Substitutions in a nanobody designed against IbaG

The target was the acid stress protein IbaG from Chlamydiota, and the sequence used may be one domain of it: MSIILEIKKTLKCALPDSEIYILDPRNDQTHLEAIVISPLFINLSLVKQHRIVMQPLNEHFKEGLHALALKTYTPDEWKKRQKDGD

The binder was a nanobody, a single antibody domain with three variable loops (CDR1, CDR2 and CDR3), and it began as: QVQLVESGGGLVQPGGSLRLSCAASGISFIRITMGWYRQAPGKQRELVARSGITGTTTYADSVKGRFTISRDNDKSTVYLQMNSLKPEDTAVYYCNIHRIDLDTGKPSNSWGQGTQVTVSS

A model of the two together, with the target as the first chain:
Amino acid sequence: MSIILEIKKTLKCALPDSEIYILDPRNDQTHLEAIVISPLFINLSLVKQHRIVMQPLNEHFKEGLHALALKTYTPDEWKKRQKDGD
Amino acid sequence: QVQLVESGGGLVQPGGSLRLSCAASGISFIRITMGWYRQAPGKQRELVARSGITGTTTYADSVKGRFTISRDNDKSTVYLQMNSLKPEDTAVYYCNIHRIDLDTGKPSNSWGQGTQVTVSS
């Protein structure tokens, strides 16, 4: 099972209301990017949003994941970014 | 401590209706996901209905159009309205609450004791 599928499964279990995209721009399975969209993030600081995503991934970082570039959005923020660009 | 108390189960004829209730205490209803699961004898526990953080609902295919999940945040209660009941709906129904500790980021699940629903002619 690829690390990408494992991370997506782990995050979906921890954040069942979320949309999760895992990207591997280097194609090396160790320097990944994640986009997590969740209504849980409404009115939460970015620090708390990132903590919520990173906490369930602690074991993956021990097991071979070197870096994860994380972007978090509320559903409304995600819609606006798709219309307006980055 | 989170406590979940289910009620409303019972014996009903095919085609009948029941309304399950799950009263929660010891928890804030902010940013939580609630759901109903069921387990029939000899089968694995399966999702029946889920109400997400914003109230978006998801249903198992076998119950769509017949069951409705709802929540009353003021009463800290989640409901399952079950209409057009079939013998195949016979199971123990469990209330579930999923939440995330906003300070630690740790997810947790709380379960009720279950309530029996029996659909028999």
């Amino acid at each position: 099972m690829s690390i990408i599928l494992e991370i997506k499964k782990t995050l979906k279990c921890a954040l069942p209301d979320s949309e999760i995209y895992i990207l591997d721009p280097r194609n090396d399975q160790t320097h990944l990017e994640a986009i997590v969209i969740s209504p849980l993030f409404i009115n939460l600081s970015l620090v708390k949003q990132h903590r919520i995503v990173m906490q369930p991934l602690n074991e993956h970082f021990k097991e071979g994941l070197h870096a994860l570039a994380l972007k978090t959005y509320t559903p409304d923020e995600w819609k606006k970014r798709q219309k307006d660009g980055d | 401590q989170v406590q979940l108390v289910e009620s409303g189960g019972g014996l009903v004829q095919p085609g009948g209706s029941l309304r399950l209730s799950c009263a929660a205490s010891g928890i804030s209803f902010i940013r939580i996901t609630m759901g109903w699961y069921r387990q029939a004898p000899g089968k694995q526990r399966e999702l029946v209905a889920r109400s997400g953080i914003t109230g978006t609902t998801t249903y198992a295919d076998s119950v769509k159009g017949r069951f409705t999940i709802s929540r009353d945040n003021d009463k800290s209660t989640v409901y399952l309205q079950m209409n057009s009941l079939k013998p195949e709906d016979t199971a123990v129904y469990y209330c579930n609450i999923h939440r995330i500790d906003l300070d630690t980021g740790k997810p947790s699940n709380s379960w009720g004791q279950g309530t029996q629903v029996t659909v028999s002619s």

Residues are numbered sequentially along each chain, without an antibody numbering scheme. The site on the target comprised helical residues C13, A14, P39, L40, K48, R51, I52, Q55 and P56, strand residue S38, and loop residues L15, P16, D17, I42, N43 and L44. All structures and outcomes here were predicted by computation, and none was measured in a laboratory.

Each variant was built on the best design so far, called the template, and compared with it. Every substitution was in the binder. The starting design had no reliable predicted placement on the target, so none of its residues had known contacts.

The first variant, P107M, replaced a rigid proline in CDR3 with a flexible methionine. It was about level with the template by the score. Its placement remained uncertain, and the substitution was not kept.

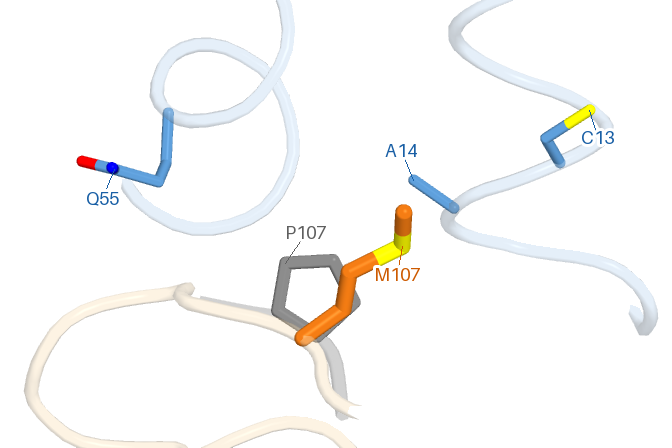
P107M is shown near target C13, A14 and Q55, with the old side chain gray, the new one orange and target residues blue. In every panel, a dashed line is a polar contact in that particular model; the text counts only contacts that most of the models share.

Next, I53L in CDR2 was paired with G105D in CDR3, which added a negative charge. This variant was inferior by the score. With neither design reliably placed, no contacts explained the decline.

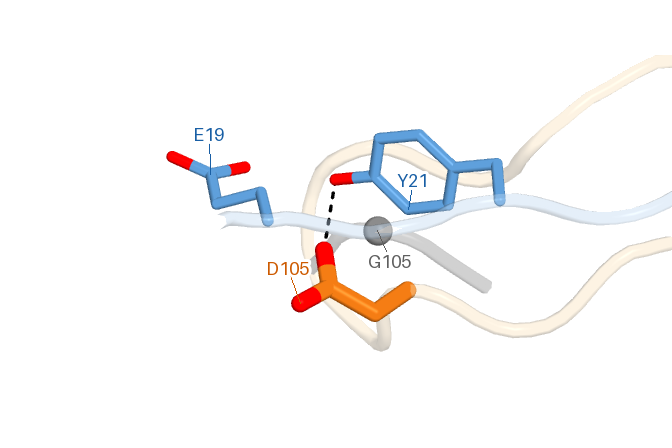
G105D is shown with target E19 and Y21, the old binder laid onto the new pose.

T33I in CDR1 came with I100W, L102Y and T104G in CDR3, bringing two aromatic rings into that loop. By the score, the combination was inferior. Its position on the target was unresolved, and no single substitution could be blamed.

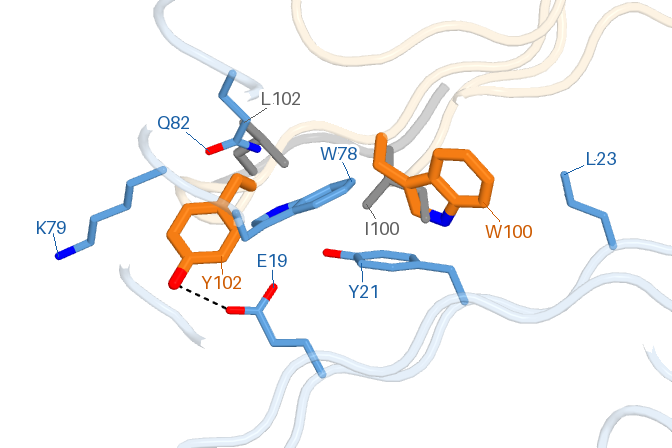
I100W and L102Y are shown with target E19, Y21, L23, W78, K79 and Q82, the old binder laid onto the new pose.

T104S removed a methyl group in CDR3 while keeping the hydroxyl. The score was essentially unchanged, the placement was still unsettled, and the template stayed.

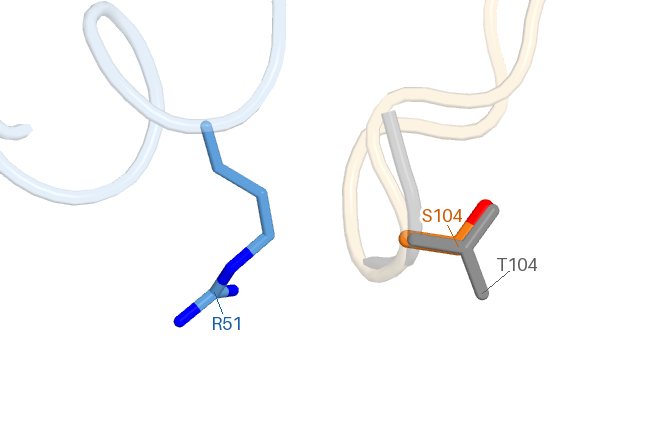
T104S is shown near target R51.

H98G stripped the side chain from a CDR3 histidine. The result was inferior by the score. Glycine may have loosened the loop, but there were no dependable contacts to support an explanation.

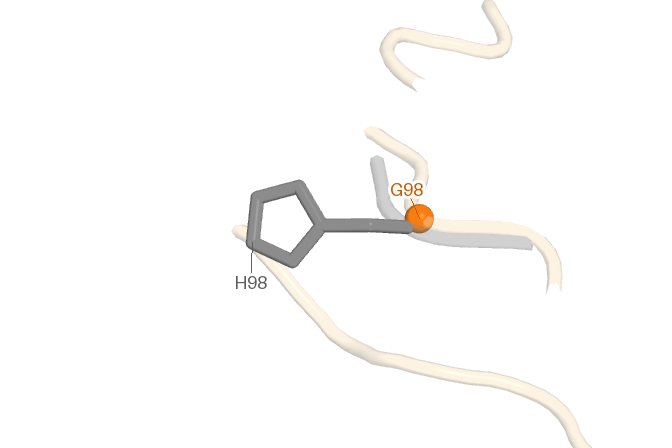
H98G is shown with the old binder laid onto the new pose and no target residue close enough to draw.

T33K, G52K, L102W and G105Y spread two lysines and two aromatic side chains over the three loops. Together they were inferior by the score, and the binder still had no clear location on the target.

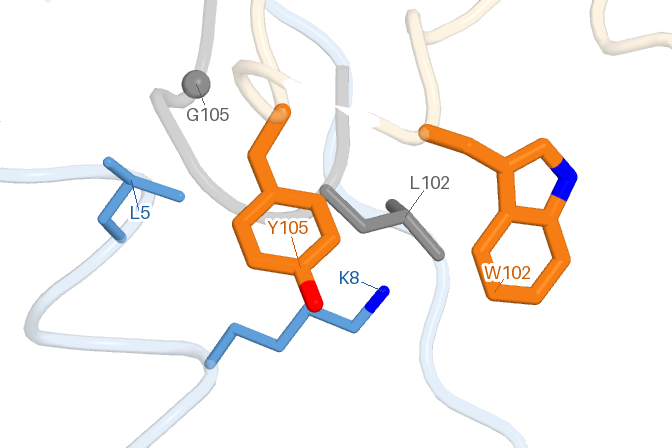
L102W and G105Y are shown with target L5 and K8, the old binder laid onto the new pose.

P107Y returned to the CDR3 proline, this time with tyrosine. This variant was superior by the score and became the template. The binder now had a credible placement, with Y107 resting against target C13 and A14. Since methionine had made no difference, a broad aromatic ring probably suited this small nonpolar patch in a way that a flexible chain did not.

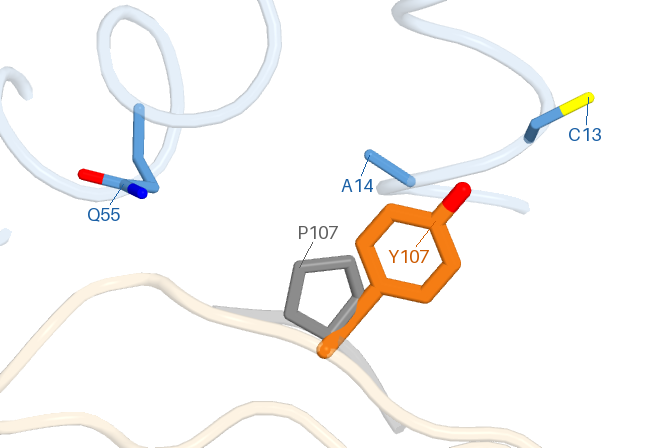
P107Y is shown near target C13, A14 and Q55.

R31S and Y107H were tried together. R31, in CDR1, had lain against target L40 and L44 and hydrogen-bonded to the backbone of target I42, while Y107 had covered target C13 and A14. The pair was far inferior by the score, and the placement became uncertain again. Serine lacks arginine's reach, and histidine is smaller and more polar than tyrosine, so either could have been responsible.

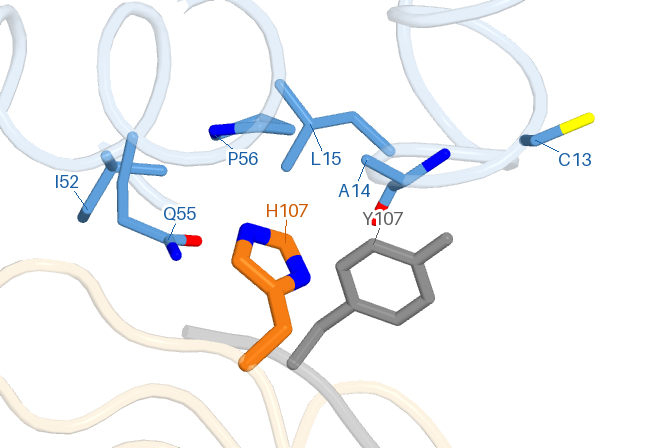
Y107H is shown with target C13, A14, L15, I52, Q55 and P56.

H98W enlarged a histidine that had hydrogen-bonded to the backbone of target A14 and leaned on target P16. By the score, tryptophan was far inferior, and no reliable placement survived. A hydrogen bond to backbone needs precise geometry, which the larger ring probably could not keep.

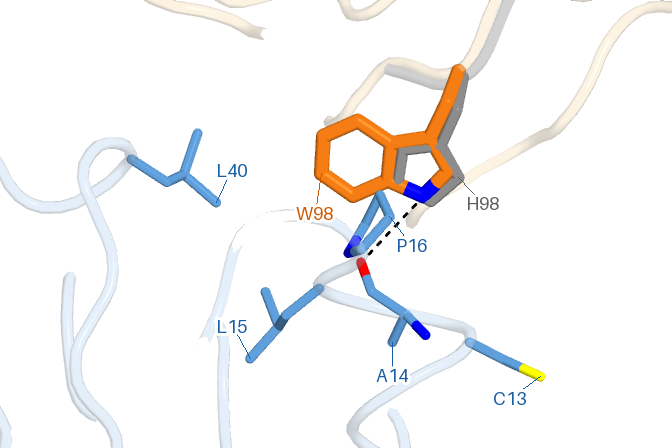
H98W is shown with target C13, A14, L15, P16 and L40.

I100K altered a CDR3 isoleucine that had nestled among target L15, L40 and I52. It proved far inferior by the score, and the binder could no longer be placed with confidence. The likely cause was a charge introduced into a hydrophobic patch, where it would shed water without finding a partner.

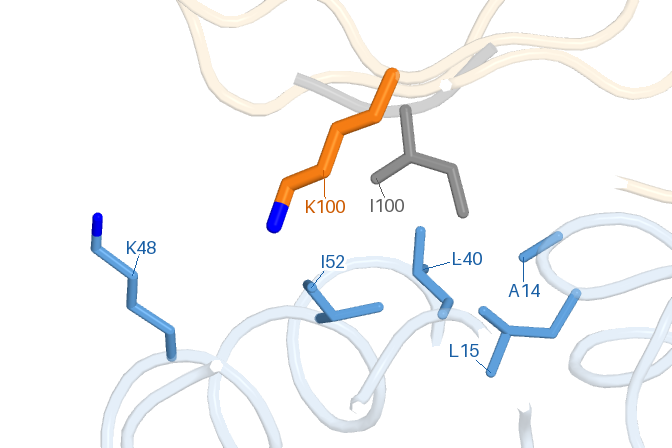
I100K is shown with target A14, L15, L40, K48 and I52, the variant laid onto the earlier design's pose.

L102Q put a polar side chain of similar size where leucine had met target L40 and L44. The variant was far inferior by the score and lacked a dependable placement. An amide was presumably a poor substitute for hydrocarbon against two leucines.

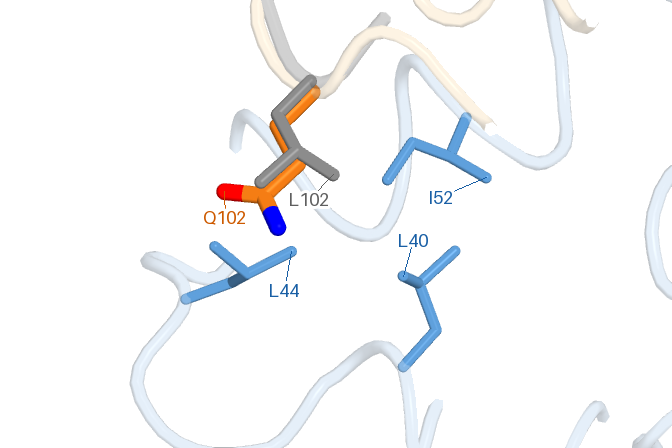
L102Q is shown with target L40, L44 and I52.

T56S, H98Y, R99E and Y107P formed the next variant. T56 and R99 had made no consistent contact, whereas H98 and Y107 had engaged the target between C13 and P16. This set was far inferior by the score, with no clear placement. Restoring proline undid the earlier gain and might have been enough, although the other substitutions could have contributed.

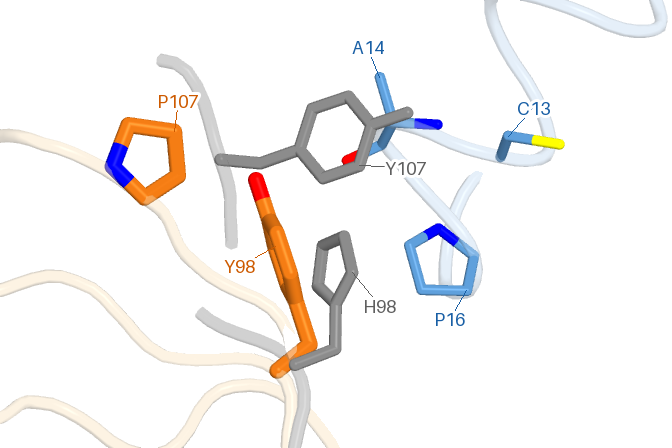
H98Y and Y107P are shown with target C13, A14 and P16, the variant laid onto the earlier design's pose.

G52A, D103F, G105A and Y107K followed. G52 had grazed target D17, and G105 had grazed target R51, I52 and Q55. D103 had formed a salt bridge with target K48 and a backbone hydrogen bond with target R51, and Y107 had rested on target C13 and A14. The score rated the variant far inferior, and its placement was unresolved. It had given up both a charge pair and the tyrosine ring, so the cause could not be isolated.

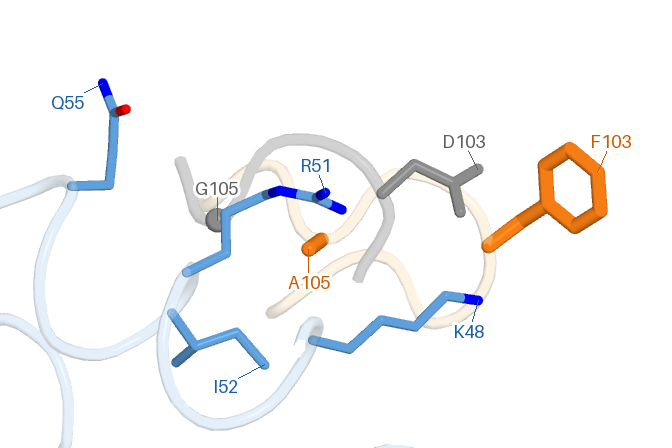
D103F and G105A are shown with target K48, R51, I52 and Q55, the variant laid onto the earlier design's pose.

T33Y changed a CDR1 threonine that had touched target P16 and hydrogen-bonded to target D17. Tyrosine was superior by the score and was carried forward. Y33 kept both interactions and also lay against D17, although binder I100 lost contact with target L15. The ring probably covered more of this target loop while still offering a hydroxyl to the aspartate.

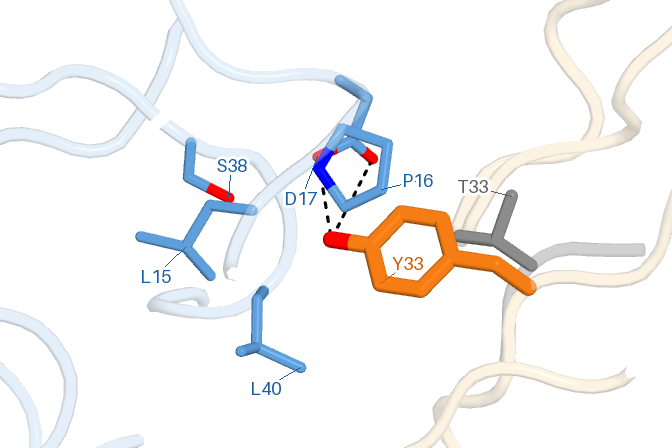
T33Y is shown with target L15, P16, D17, S38 and L40.

I32V in CDR1 was combined with T54N in CDR2. I32 had made no lasting contact, and T54 had sat against target P39. The pair was superior by the score and entered the template. V32 also stayed clear of the target, and N54 only brushed target I42, so the contacts did not explain the gain.

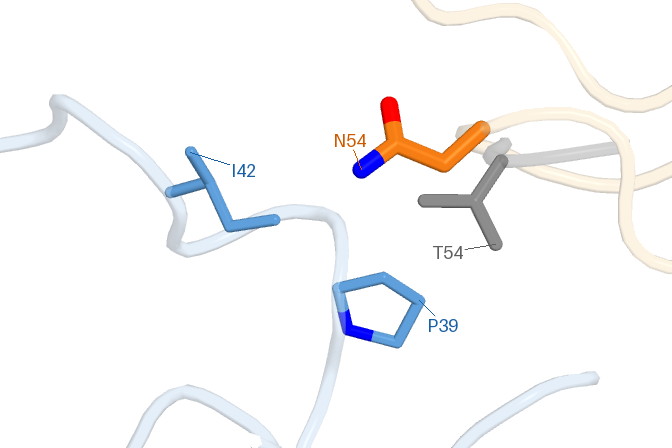
T54N is shown near target P39 and I42.

T56H, I100V, S108Y and N109D came next. Of the old residues, only I100 had touched the target consistently, at L40 and I52. By the score this variant was superior, and it became the template. V100 retained target I52, H56 skimmed target D17, and Y108 and D109 made no stable contact.

Elsewhere, binder H98 gained a hydrogen bond to the backbone of target C13, L102 gained a backbone hydrogen bond with target R51, and Y107 reached target L15. The salt bridge from binder D103 to target K48 disappeared, as did the contact of binder K106 with target Q55. CDR3 may have settled into a better fit, but no one substitution could take the credit.

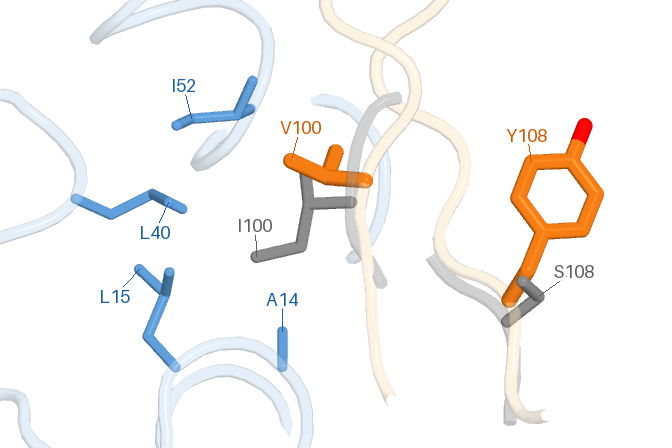
I100V and S108Y are shown with target A14, L15, L40 and I52.

R31N, G52Q, H56K and Y107L were then combined. R31 had touched target L40 and L44 and hydrogen-bonded to the backbone of target L40 and I42, while G52 and H56 had only skimmed target D17. Y107 by now lay against target A14, L15, I52 and P56 and hydrogen-bonded to the backbone of target I52. The variant was inferior by the score.

N31 merely grazed target L40, L107 kept only target A14, and K56 had no regular partner. Q52 settled against target D17, binder V100 and L102 gained target L40, and the D103 salt bridge returned, but the newly gained hydrogen bonds of H98 and L102 were lost. The reduced reach at positions 31 and 107 plausibly outweighed the added contacts.

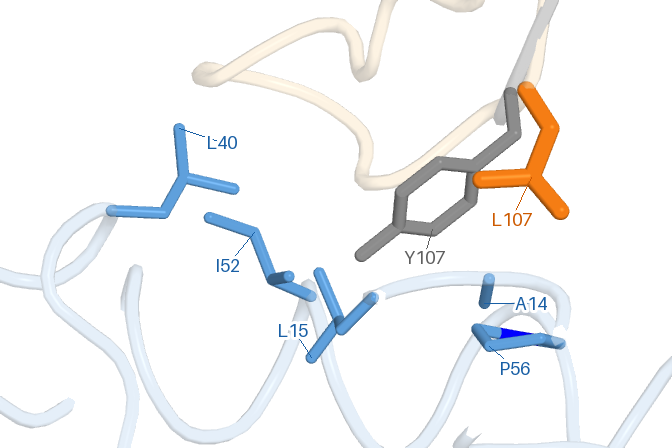
Y107L is shown with target A14, L15, L40, I52 and P56.

N54G removed the asparagine side chain that had brushed target I42. The variant roughly tied with the template by the score, and the template was retained. G54 made no consistent contact, suggesting that the light touch had contributed little.

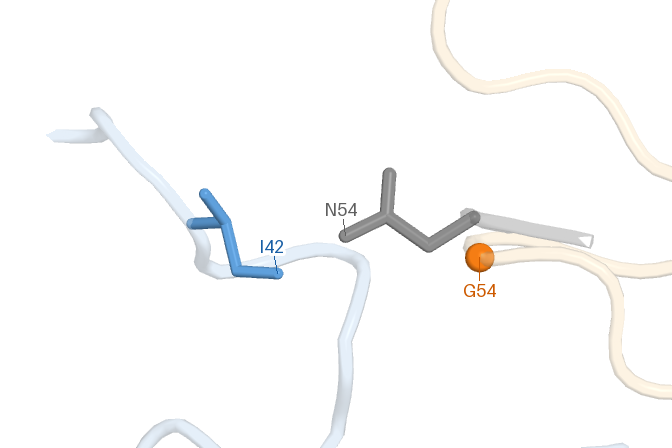
N54G is shown near target I42.

The best design overall carried I32V, T33Y, T54N, T56H, I100V, P107Y, S108Y and N109D. It was far superior to the start by the score, and its interface was predicted with confidence. Its sequence was: QVQLVESGGGLVQPGGSLRLSCAASGISFIRVYMGWYRQAPGKQRELVARSGINGHTTYADSVKGRFTISRDNDKSTVYLQMNSLKPEDTAVYYCNIHRVDLDTGKYYDSWGQGTQVTVSS

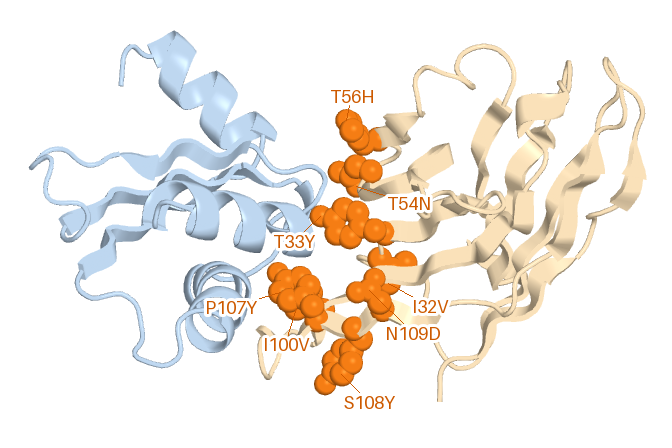
The whole final complex is shown with the target pale blue, the binder pale orange and the side chains that differ from the start as orange spheres.

The predictions favored a binder that covered this target's nonpolar patches and hydrogen-bonded to the exposed backbone beside them. The clearest preferences were for tyrosine at binder position 107, spanning target A14, L15, I52 and P56, and tyrosine at 33, against target P16 and D17. Position 98 favored histidine, bonded to the backbone of target C13 and A14. Positions 100 and 102 favored aliphatic side chains, finally valine against target I52 and leucine against target L44.

Binder R31 supplied a long side chain that crossed target L40 and L44 and reached the backbone of target L40 and I42, although it was never substituted alone. Binder R50 on target P16 and binder I53 on target P39 and L40 completed the interface. The side chain at binder position 54 and the salt bridge to target K48 appeared dispensable. The predictions argued against a positive charge at 100, a polar amide at 102, glycine or tryptophan at 98, and giving up the tyrosine at 107.